Student: The target is an HTH HARE-type domain-containing protein from Lysobacter arseniciresistens: MGQPPTIQQRVVDIATALVKKRPDGARFIDIELAVLKVMPDINRNTLRGALNRFGNNLPQGIIRPARGLYVTPDAWAKRDKTKPVPWRVDRQREK

The starting binder is a nanobody: DVQLQASGGGSVQAGGSLRLSCVASQNIVEDYHMGWYRQVPGSQRERVALIFGSVTDYAGSVEGRFTISRDNAKNSIYLQMNNLKPEDSAVYYCRADDDDDYWGQGTQVTVSS

In silico complex, binder last:
Amino acid sequence: MGQPPTIQQRVVDIATALVKKRPDGARFIDIELAVLKVMPDINRNTLRGALNRFGNNLPQGIIRPARGLYVTPDAWAKRDKTKPVPWRVDRQREK
Amino acid sequence: DVQLQASGGGSVQAGGSLRLSCVASQNIVEDYHMGWYRQVPGSQRERVALIFGSVTDYAGSVEGRFTISRDNAKNSIYLQMNNLKPEDSAVYYCRADDDDDYWGQGTQVTVSS
């Protein structure tokens, strides 16, 4: 018998649901926003900690093929391989 | 292009129960952030209950009395409202939110003392 879901477990469940529904996967910011949309009153430090633990202990069926990108293995296999990996954020690339 | 139809409102005495339904015209309920909001004339629309994936969240004023649920096969969400109070009287709206944001037209709930 399980106890009521902890805040950590709820954040993980939201992140998992988001990643699994997206054919291109989800970025860290997308996961953060998805959590806030369903749990708008969550404490900011709690949310940050839970997202960090999610990223460090990925659930079954989610992989992180690049920094800040979370996908299912199936979505990753079916991706458009002609496109660059879209999640690299180059804050300084302008010149 | 997505229509949300909320229904199930009505008049009840305090302490009573109602069940609201919201049916979407397309297969979005499983994938969208879904929720119920309510609005009393002269006030801002306020969150009542939210659902995404297996996770639900409630406004403190309704926690323990209201339950949101989802039926993906019927493309619907529900709000079971128990132990209703006059303060719960409002127009209740369902919402579907993802890249697009859709609102239903609302259903009136009136709770008399």

With each chain numbered sequentially, rather than by an antibody scheme, how does it sit?

Tutor: All structures and binding changes here are computed, not measured. The binder lies across a mostly helical surface. In its CDR2, Leu50, Phe52 and Val55 cover a nonpolar patch including the target's Ile14, Leu18 and Val38. In CDR3, Asp97 and Asp98 pair with the target's Lys37 and Lys21, while framework Arg47 pairs with its Asp41. This design is our first reference.

Student: The binder's His33 touches the target's Ala34, Lys37 and Val38; Phe52 covers Ile14, Ala17, Leu18 and Val38; Asp97 pairs with Lys37. How would His33Asn/Phe52His/Asp97Ser change the interaction?

Tutor: It is predicted to weaken it greatly, leaving no reliable pose. Reduced nonpolar cover and a lost salt bridge could both contribute.

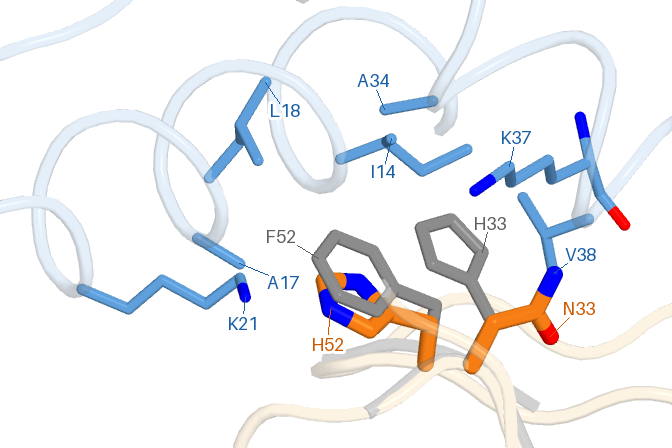
Phe52His/His33Asn overlaid on the reference pose near Ile14, Leu18 and Lys37, with old side chains gray, new ones orange and target residues blue. In every panel, a dashed line is a polar contact in that particular model; the text goes by what most predictions agree on, which may be fewer bonds.

Student: Asp31 rests against the target's Lys21 and hydrogen-bonds to it through the backbone. Ile51 and Ser54 only graze the target's Val38 and Asp13. Does Asp31Gly/Ile51Val/Ser54Asp favour binding?

Tutor: The prediction disfavours it. Gly31 keeps the hydrogen bond but loses the packing, Val51 still grazes Val38, and Asp54 makes no lasting contact, perhaps repelled by Asp13.

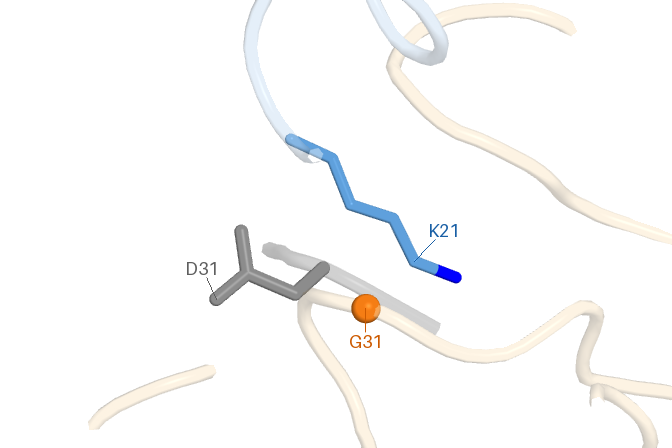
Asp31Gly beside the target's Lys21.

Student: Leu50 lies on the target's Val38 and Pro40, Phe52 covers the nonpolar patch, and Asp99 has no stable contact. Is Leu50Ala/Phe52Asn/Asp99Ile deleterious?

Tutor: Yes, severely so in the model, which cannot place the binder confidently. Shrinking two hydrophobic side chains probably leaves the patch poorly covered.

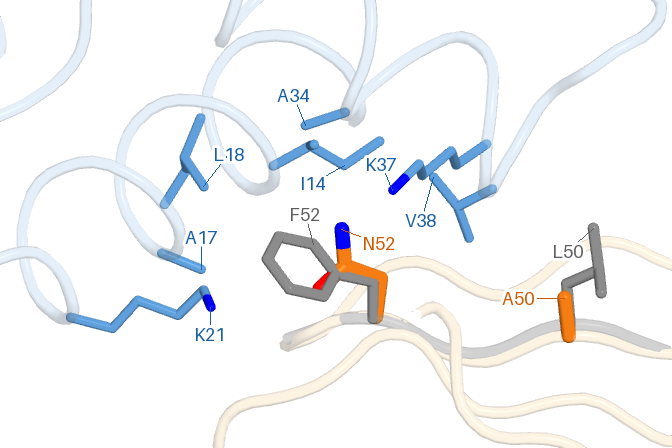
Phe52Asn/Leu50Ala overlaid on the reference pose near the target's Ile14, Leu18 and Val38.

Student: Gly53 brushes the target's Ala17, Val55 touches Arg10, Ile14, Val38 and Met39, and Asp98 bonds to Lys21 and Lys37. Would swapping in Gly53Trp/Val55Tyr/Asp98Trp be an upgrade?

Tutor: No, a large predicted downgrade, with no dependable pose. The bulky rings may not fit, and a salt bridge is removed too.

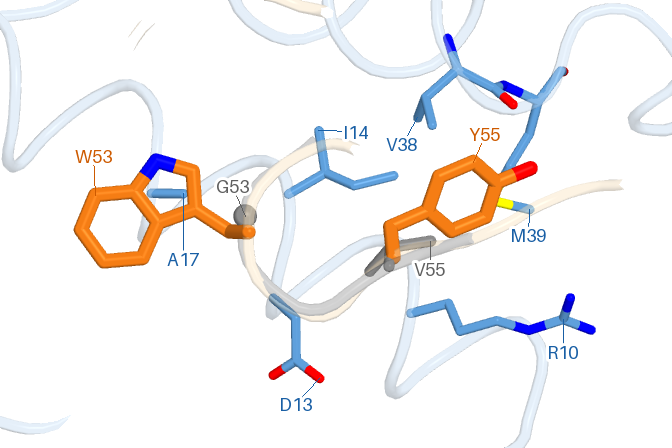
Val55Tyr/Gly53Trp overlaid on the reference pose near the target's Arg10, Ile14 and Ala17.

Student: Leu50 touches the target's Val38 and Pro40, and Asp57 touches Met39. What would Leu50Met/Asp57Glu do?

Tutor: It is expected to weaken binding. Glu57 forms a salt bridge with the target's Arg10, and Arg47 trades Asp41 for hydrogen bonds to the backbone of Lys37 and Val38. But Met50 misses Pro40, and His33 and Phe52 lose Val38. That lost packing may outweigh the new bonds.

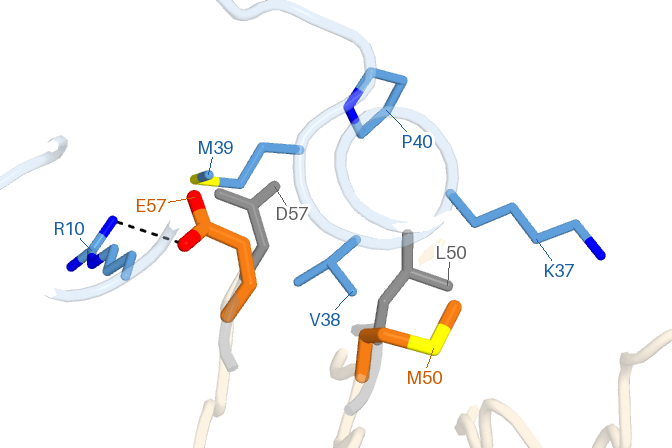
Asp57Glu/Leu50Met near the target's Arg10, Val38 and Pro40.

Student: Leu50 and Phe52 share the target's Val38, and Asp97 pairs with Lys37. Does Leu50Ile/Phe52Leu/Asp97Asn favour binding or disfavour it?

Tutor: It strongly disfavours it, judging by the prediction, and the pose becomes uncertain. These conservative-looking replacements alter shape and remove a charge, and either might matter.

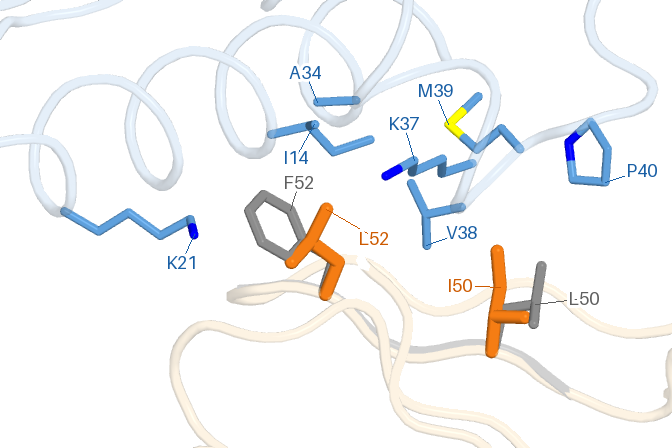
Phe52Leu/Leu50Ile overlaid on the reference pose near the target's Ile14, Val38 and Pro40.

Student: Val55 nestles among the target's Arg10, Ile14, Val38 and Met39. Is Val55Pro alone deleterious?

Tutor: Yes, the predicted loss is large, with no convincing pose. Proline restricts the backbone and lacks an amide hydrogen, so it may distort CDR2 as well as remove valine's branched fit.

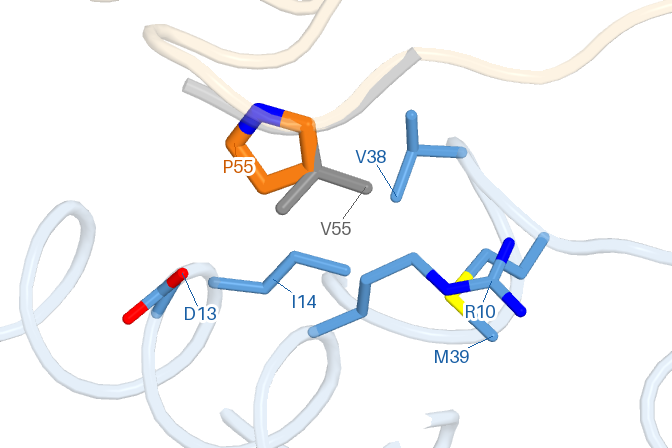
Val55Pro overlaid on the reference pose near the target's Arg10, Ile14 and Val38.

Student: Phe52 sits on the target's Ile14 and Leu18, and Ser54 skims Asp13. Suppose someone swapped in Phe52Arg/Ser54Asp. An upgrade?

Tutor: No, a steep computed downgrade, without a settled pose. Arginine would bring charge onto a nonpolar surface near the target's Lys21, and aspartate would approach another acid.

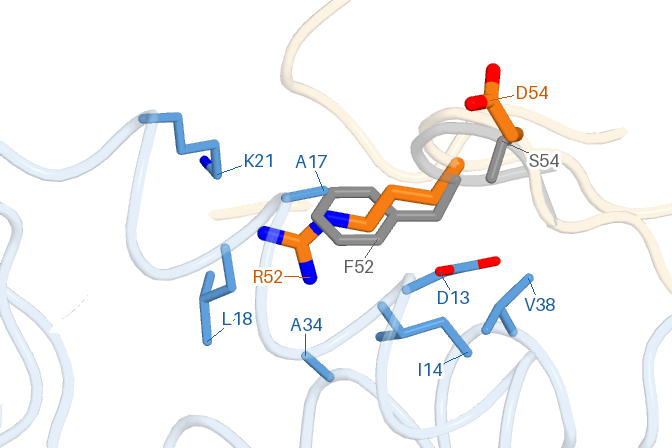
Phe52Arg/Ser54Asp overlaid on the reference pose near the target's Asp13, Leu18 and Lys21.

Student: Asp31 leans on the target's Lys21, and Phe52 on the neighbouring patch. How would Asp31Gly/Phe52Leu change the interaction?

Tutor: It would weaken it sharply in the model, and no trustworthy pose emerges. The earlier variant with Gly31 kept its pose, so suspicion falls on Leu52.

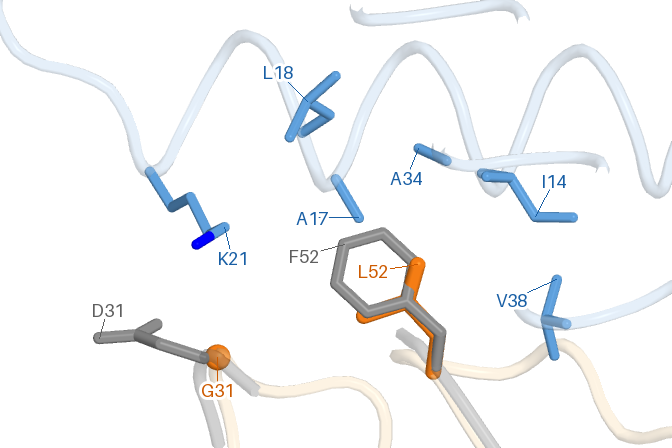
Phe52Leu/Asp31Gly overlaid on the reference pose near the target's Ile14, Leu18 and Lys21.

Student: Leu50 rests on the target's Val38 and Pro40. Does Leu50His by itself favour binding?

Tutor: It does in the prediction, and becomes the reference. His50 lies against Lys37 and Val38, and Asp57 also reaches Val38. Arg47 gives up Asp41 to hydrogen-bond with the backbone of Lys37 and Val38, while His33 loses Val38 and its bond to Ala34. A flat, polar ring may suit this helix end, where backbone carbonyls are available. Arg47 switched similarly in the Met50 variant, so that alone cannot explain the gain.

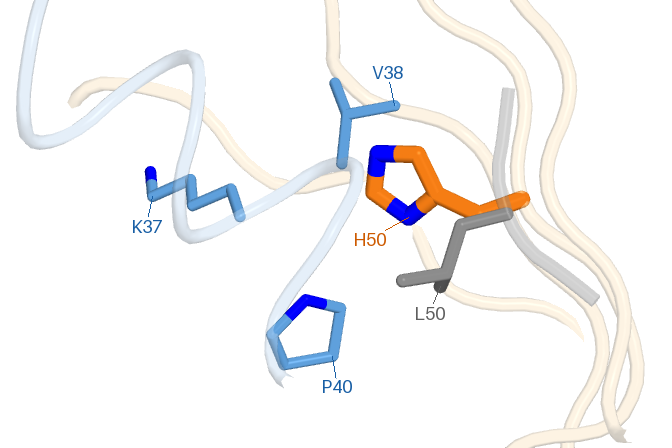
Leu50His beside the target's Lys37, Val38 and Pro40.

Student: Phe52 now touches the target's Lys21 as well as the patch, Thr56's backbone bonds to Arg10, and Asp98 pairs with Lys21. Is Phe52Asp/Thr56Val/Asp98Asn deleterious?

Tutor: Yes, heavily so by prediction, with no credible pose. Burying an acid against nonpolar residues is probably costly, and Asn98 cannot form a salt bridge.

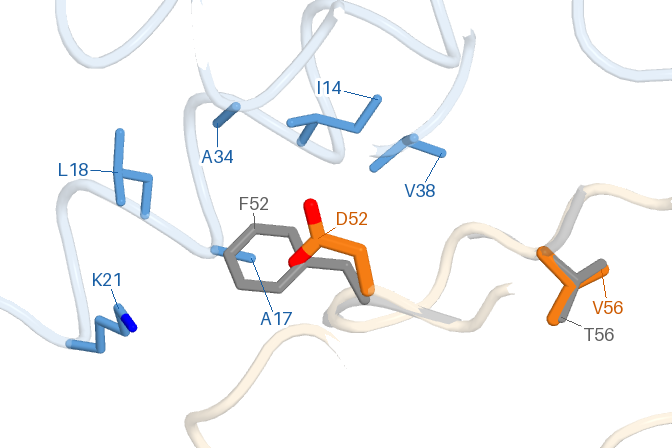
Phe52Asp/Thr56Val overlaid on the reference pose near the target's Ile14, Leu18 and Val38.

Student: His33 touches the target's Ala34 and Lys37, His50 touches Lys37 and Val38, and Asp57 touches Val38 while pairing with Arg10. Would His33Phe/His50Leu/Asp57Asn be an upgrade?

Tutor: Yes, a predicted upgrade, and all three carry forward into the reference. Phe33 adds Val38, Leu50 returns to Val38 and Pro40, and Asn57 hydrogen-bonds to Val38's backbone. Arg47 goes back to Asp41, and Thr56 loses its bond to Arg10. Fuller cover of Val38 may help, but this trial cannot assign credit.

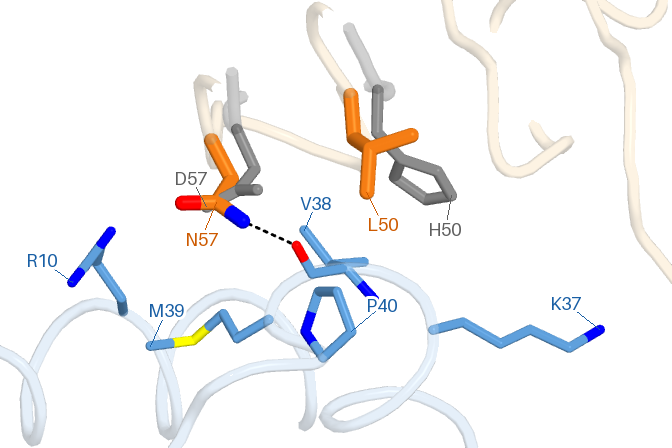
Asp57Asn/His50Leu near the target's Arg10, Val38 and Pro40.

Student: Phe33 covers the target's Ala34, Lys37 and Val38, while Asp97 and Asp98 pair with Lys37 and Lys21. How would Phe33Trp/Asp97Lys/Asp98Asn affect binding?

Tutor: It is expected to weaken it drastically, leaving the pose unresolved. Both lysines lose their acidic partners, Lys97 could repel them, and tryptophan may crowd the helix.

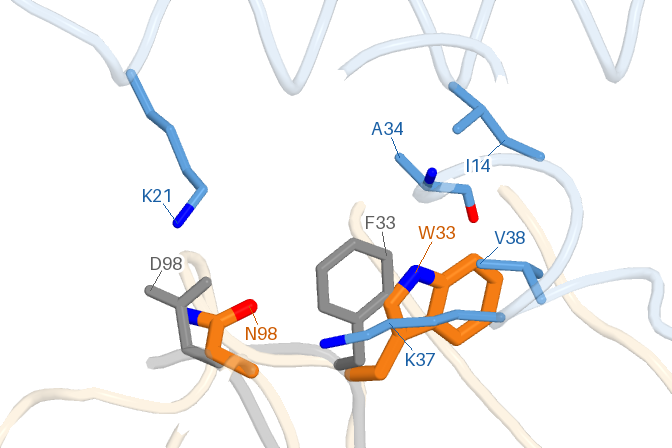
Phe33Trp/Asp98Asn overlaid on the reference pose near the target's Lys21, Ala34 and Lys37.

Student: Asn57 bonds to the backbone of the target's Val38, and Asp97 pairs with Lys37. Does Asn57Arg/Asp97Glu favour binding or disfavour it?

Tutor: The model disfavours it strongly. Glu97 keeps the salt bridge, and Arg57 gains one with the target's Asp41, but also approaches the positive Arg10. Arg47 loses Asp41, Leu50 loses Pro40 and Phe52 loses Val38. Repulsion and disturbed packing are plausible causes.

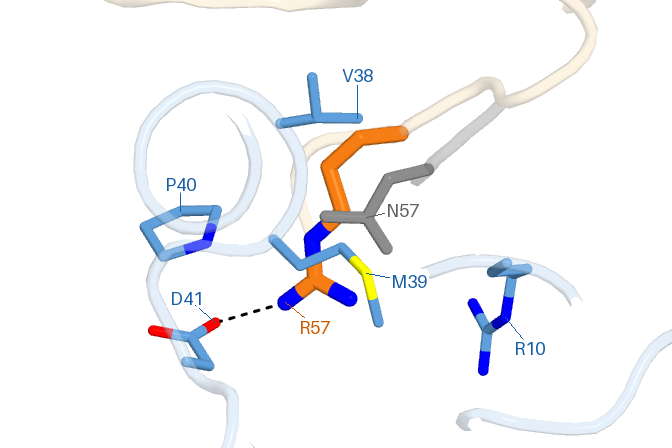
Asn57Arg near the target's Arg10, Val38 and Asp41.

Student: Phe52 spans the target's Ile14, Ala17, Leu18, Lys21 and Val38. Is Phe52Leu deleterious on its own?

Tutor: Yes, the computed loss is large, and no pose is dependable. Hydrophobicity alone seems insufficient: the broad ring probably bridges the helices as leucine cannot. Losing it may also explain much of the earlier results with replacements here.

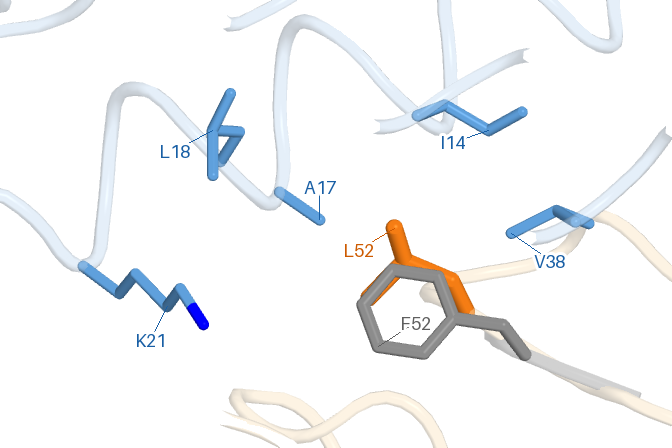
Phe52Leu near the target's Ile14, Ala17, Leu18, Lys21 and Val38.

Student: Asp31 has a backbone hydrogen bond with the target's Lys21, and Asn57 bonds to Val38. Suppose someone swapped in Asp31Glu/Asn57Lys. An upgrade?

Tutor: No, a major predicted downgrade. Glu31 hardly reaches Lys21, and Lys57 touches the target's Met39 but sits near Arg10. Arg47 again trades Asp41 for backbone bonds, and both it and Leu50 lose Pro40. Positive charge at 57 looks unsuitable, though neither trial isolates it.

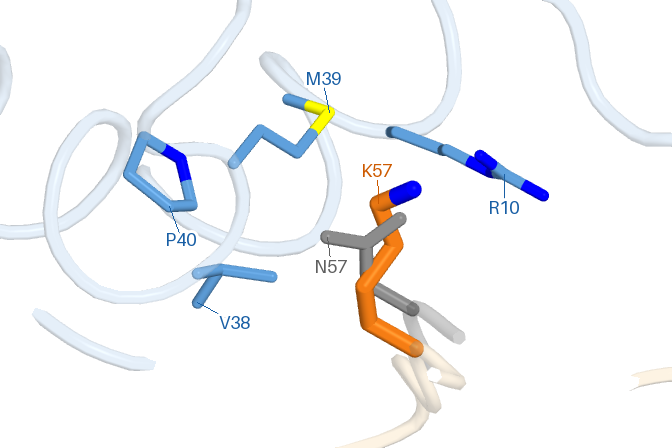
Asn57Lys near the target's Arg10, Met39 and Pro40.

Student: Phe33 touches the target's Ala34, Lys37 and Val38, and Leu50 touches Val38 and Pro40. How would Phe33His/Leu50His change the interaction?

Tutor: It is predicted to strengthen it, making this the reference. His33 keeps Ala34 and Lys37, His50 keeps Val38, and Asp31 packs against Lys21. Arg47 exchanges Asp41 for the backbone of Lys37 and Val38, and Asn57 loses its hydrogen bond. This design differs from the earlier Leu50His reference only by Asp57Asn, so that replacement helps here, although the contacts don't show why.

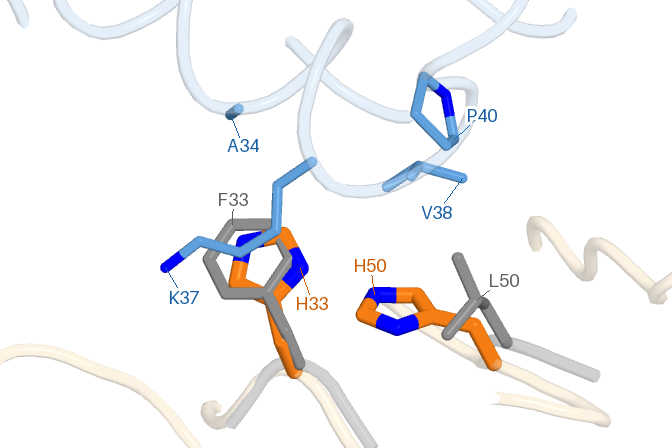
Phe33His/Leu50His near the target's Ala34, Lys37, Val38 and Pro40.

Student: His33 lies on the target's Ala34 and Lys37, Gly53 grazes Ala17, and Asp98 pairs with Lys21. Does His33Asp/Gly53Asn/Asp98Glu favour binding?

Tutor: The prediction strongly disfavours it, offering no reliable pose. Losing the ring, crowding Ala17 or lengthening the acid could each be responsible.

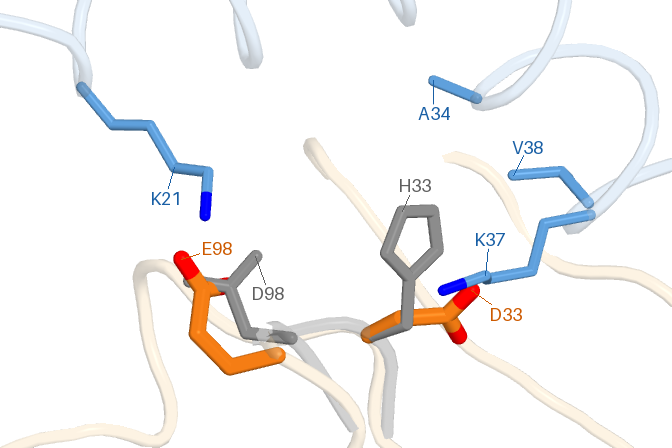
His33Asp/Asp98Glu overlaid on the reference pose near the target's Lys21, Ala34 and Lys37.

Student: Which design is best overall?

Tutor: The starting binder with Leu50His/Asp57Asn, which has a confidently modelled interface and far better predicted binding than the start: DVQLQASGGGSVQAGGSLRLSCVASQNIVEDYHMGWYRQVPGSQRERVAHIFGSVTNYAGSVEGRFTISRDNAKNSIYLQMNNLKPEDSAVYYCRADDDDDYWGQGTQVTVSS

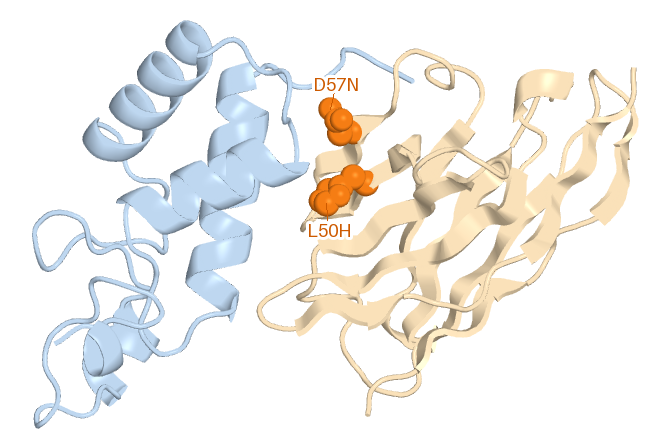
The final complex, with the target pale blue, the binder pale orange and side chains that differ from the start as orange spheres.

Student: So what does this target want from a binder?

Tutor: The predictions favour nonpolar cover of its Ile14, Ala17, Leu18 and Val38, supplied by the binder's aromatic Phe52 and compact Val55. Around the target's Ala34, Lys37 and Val38, they favour histidines at binder positions 33 and 50, with Arg47 bonding to the backbone. At 57, neutral asparagine does best among the residues tried, even though acids there can pair with the target's Arg10.

The best design also keeps Asp31 and Asp98 against the target's Lys21, and Asp97 against Lys37, though none is tested alone. The clearest things to avoid are losing the ring at 52 and placing proline at 55. Combined replacements also argue against positive charge at 57, an acid at 54, added bulk at 53 and 55, and removing the acids that face the target's lysines.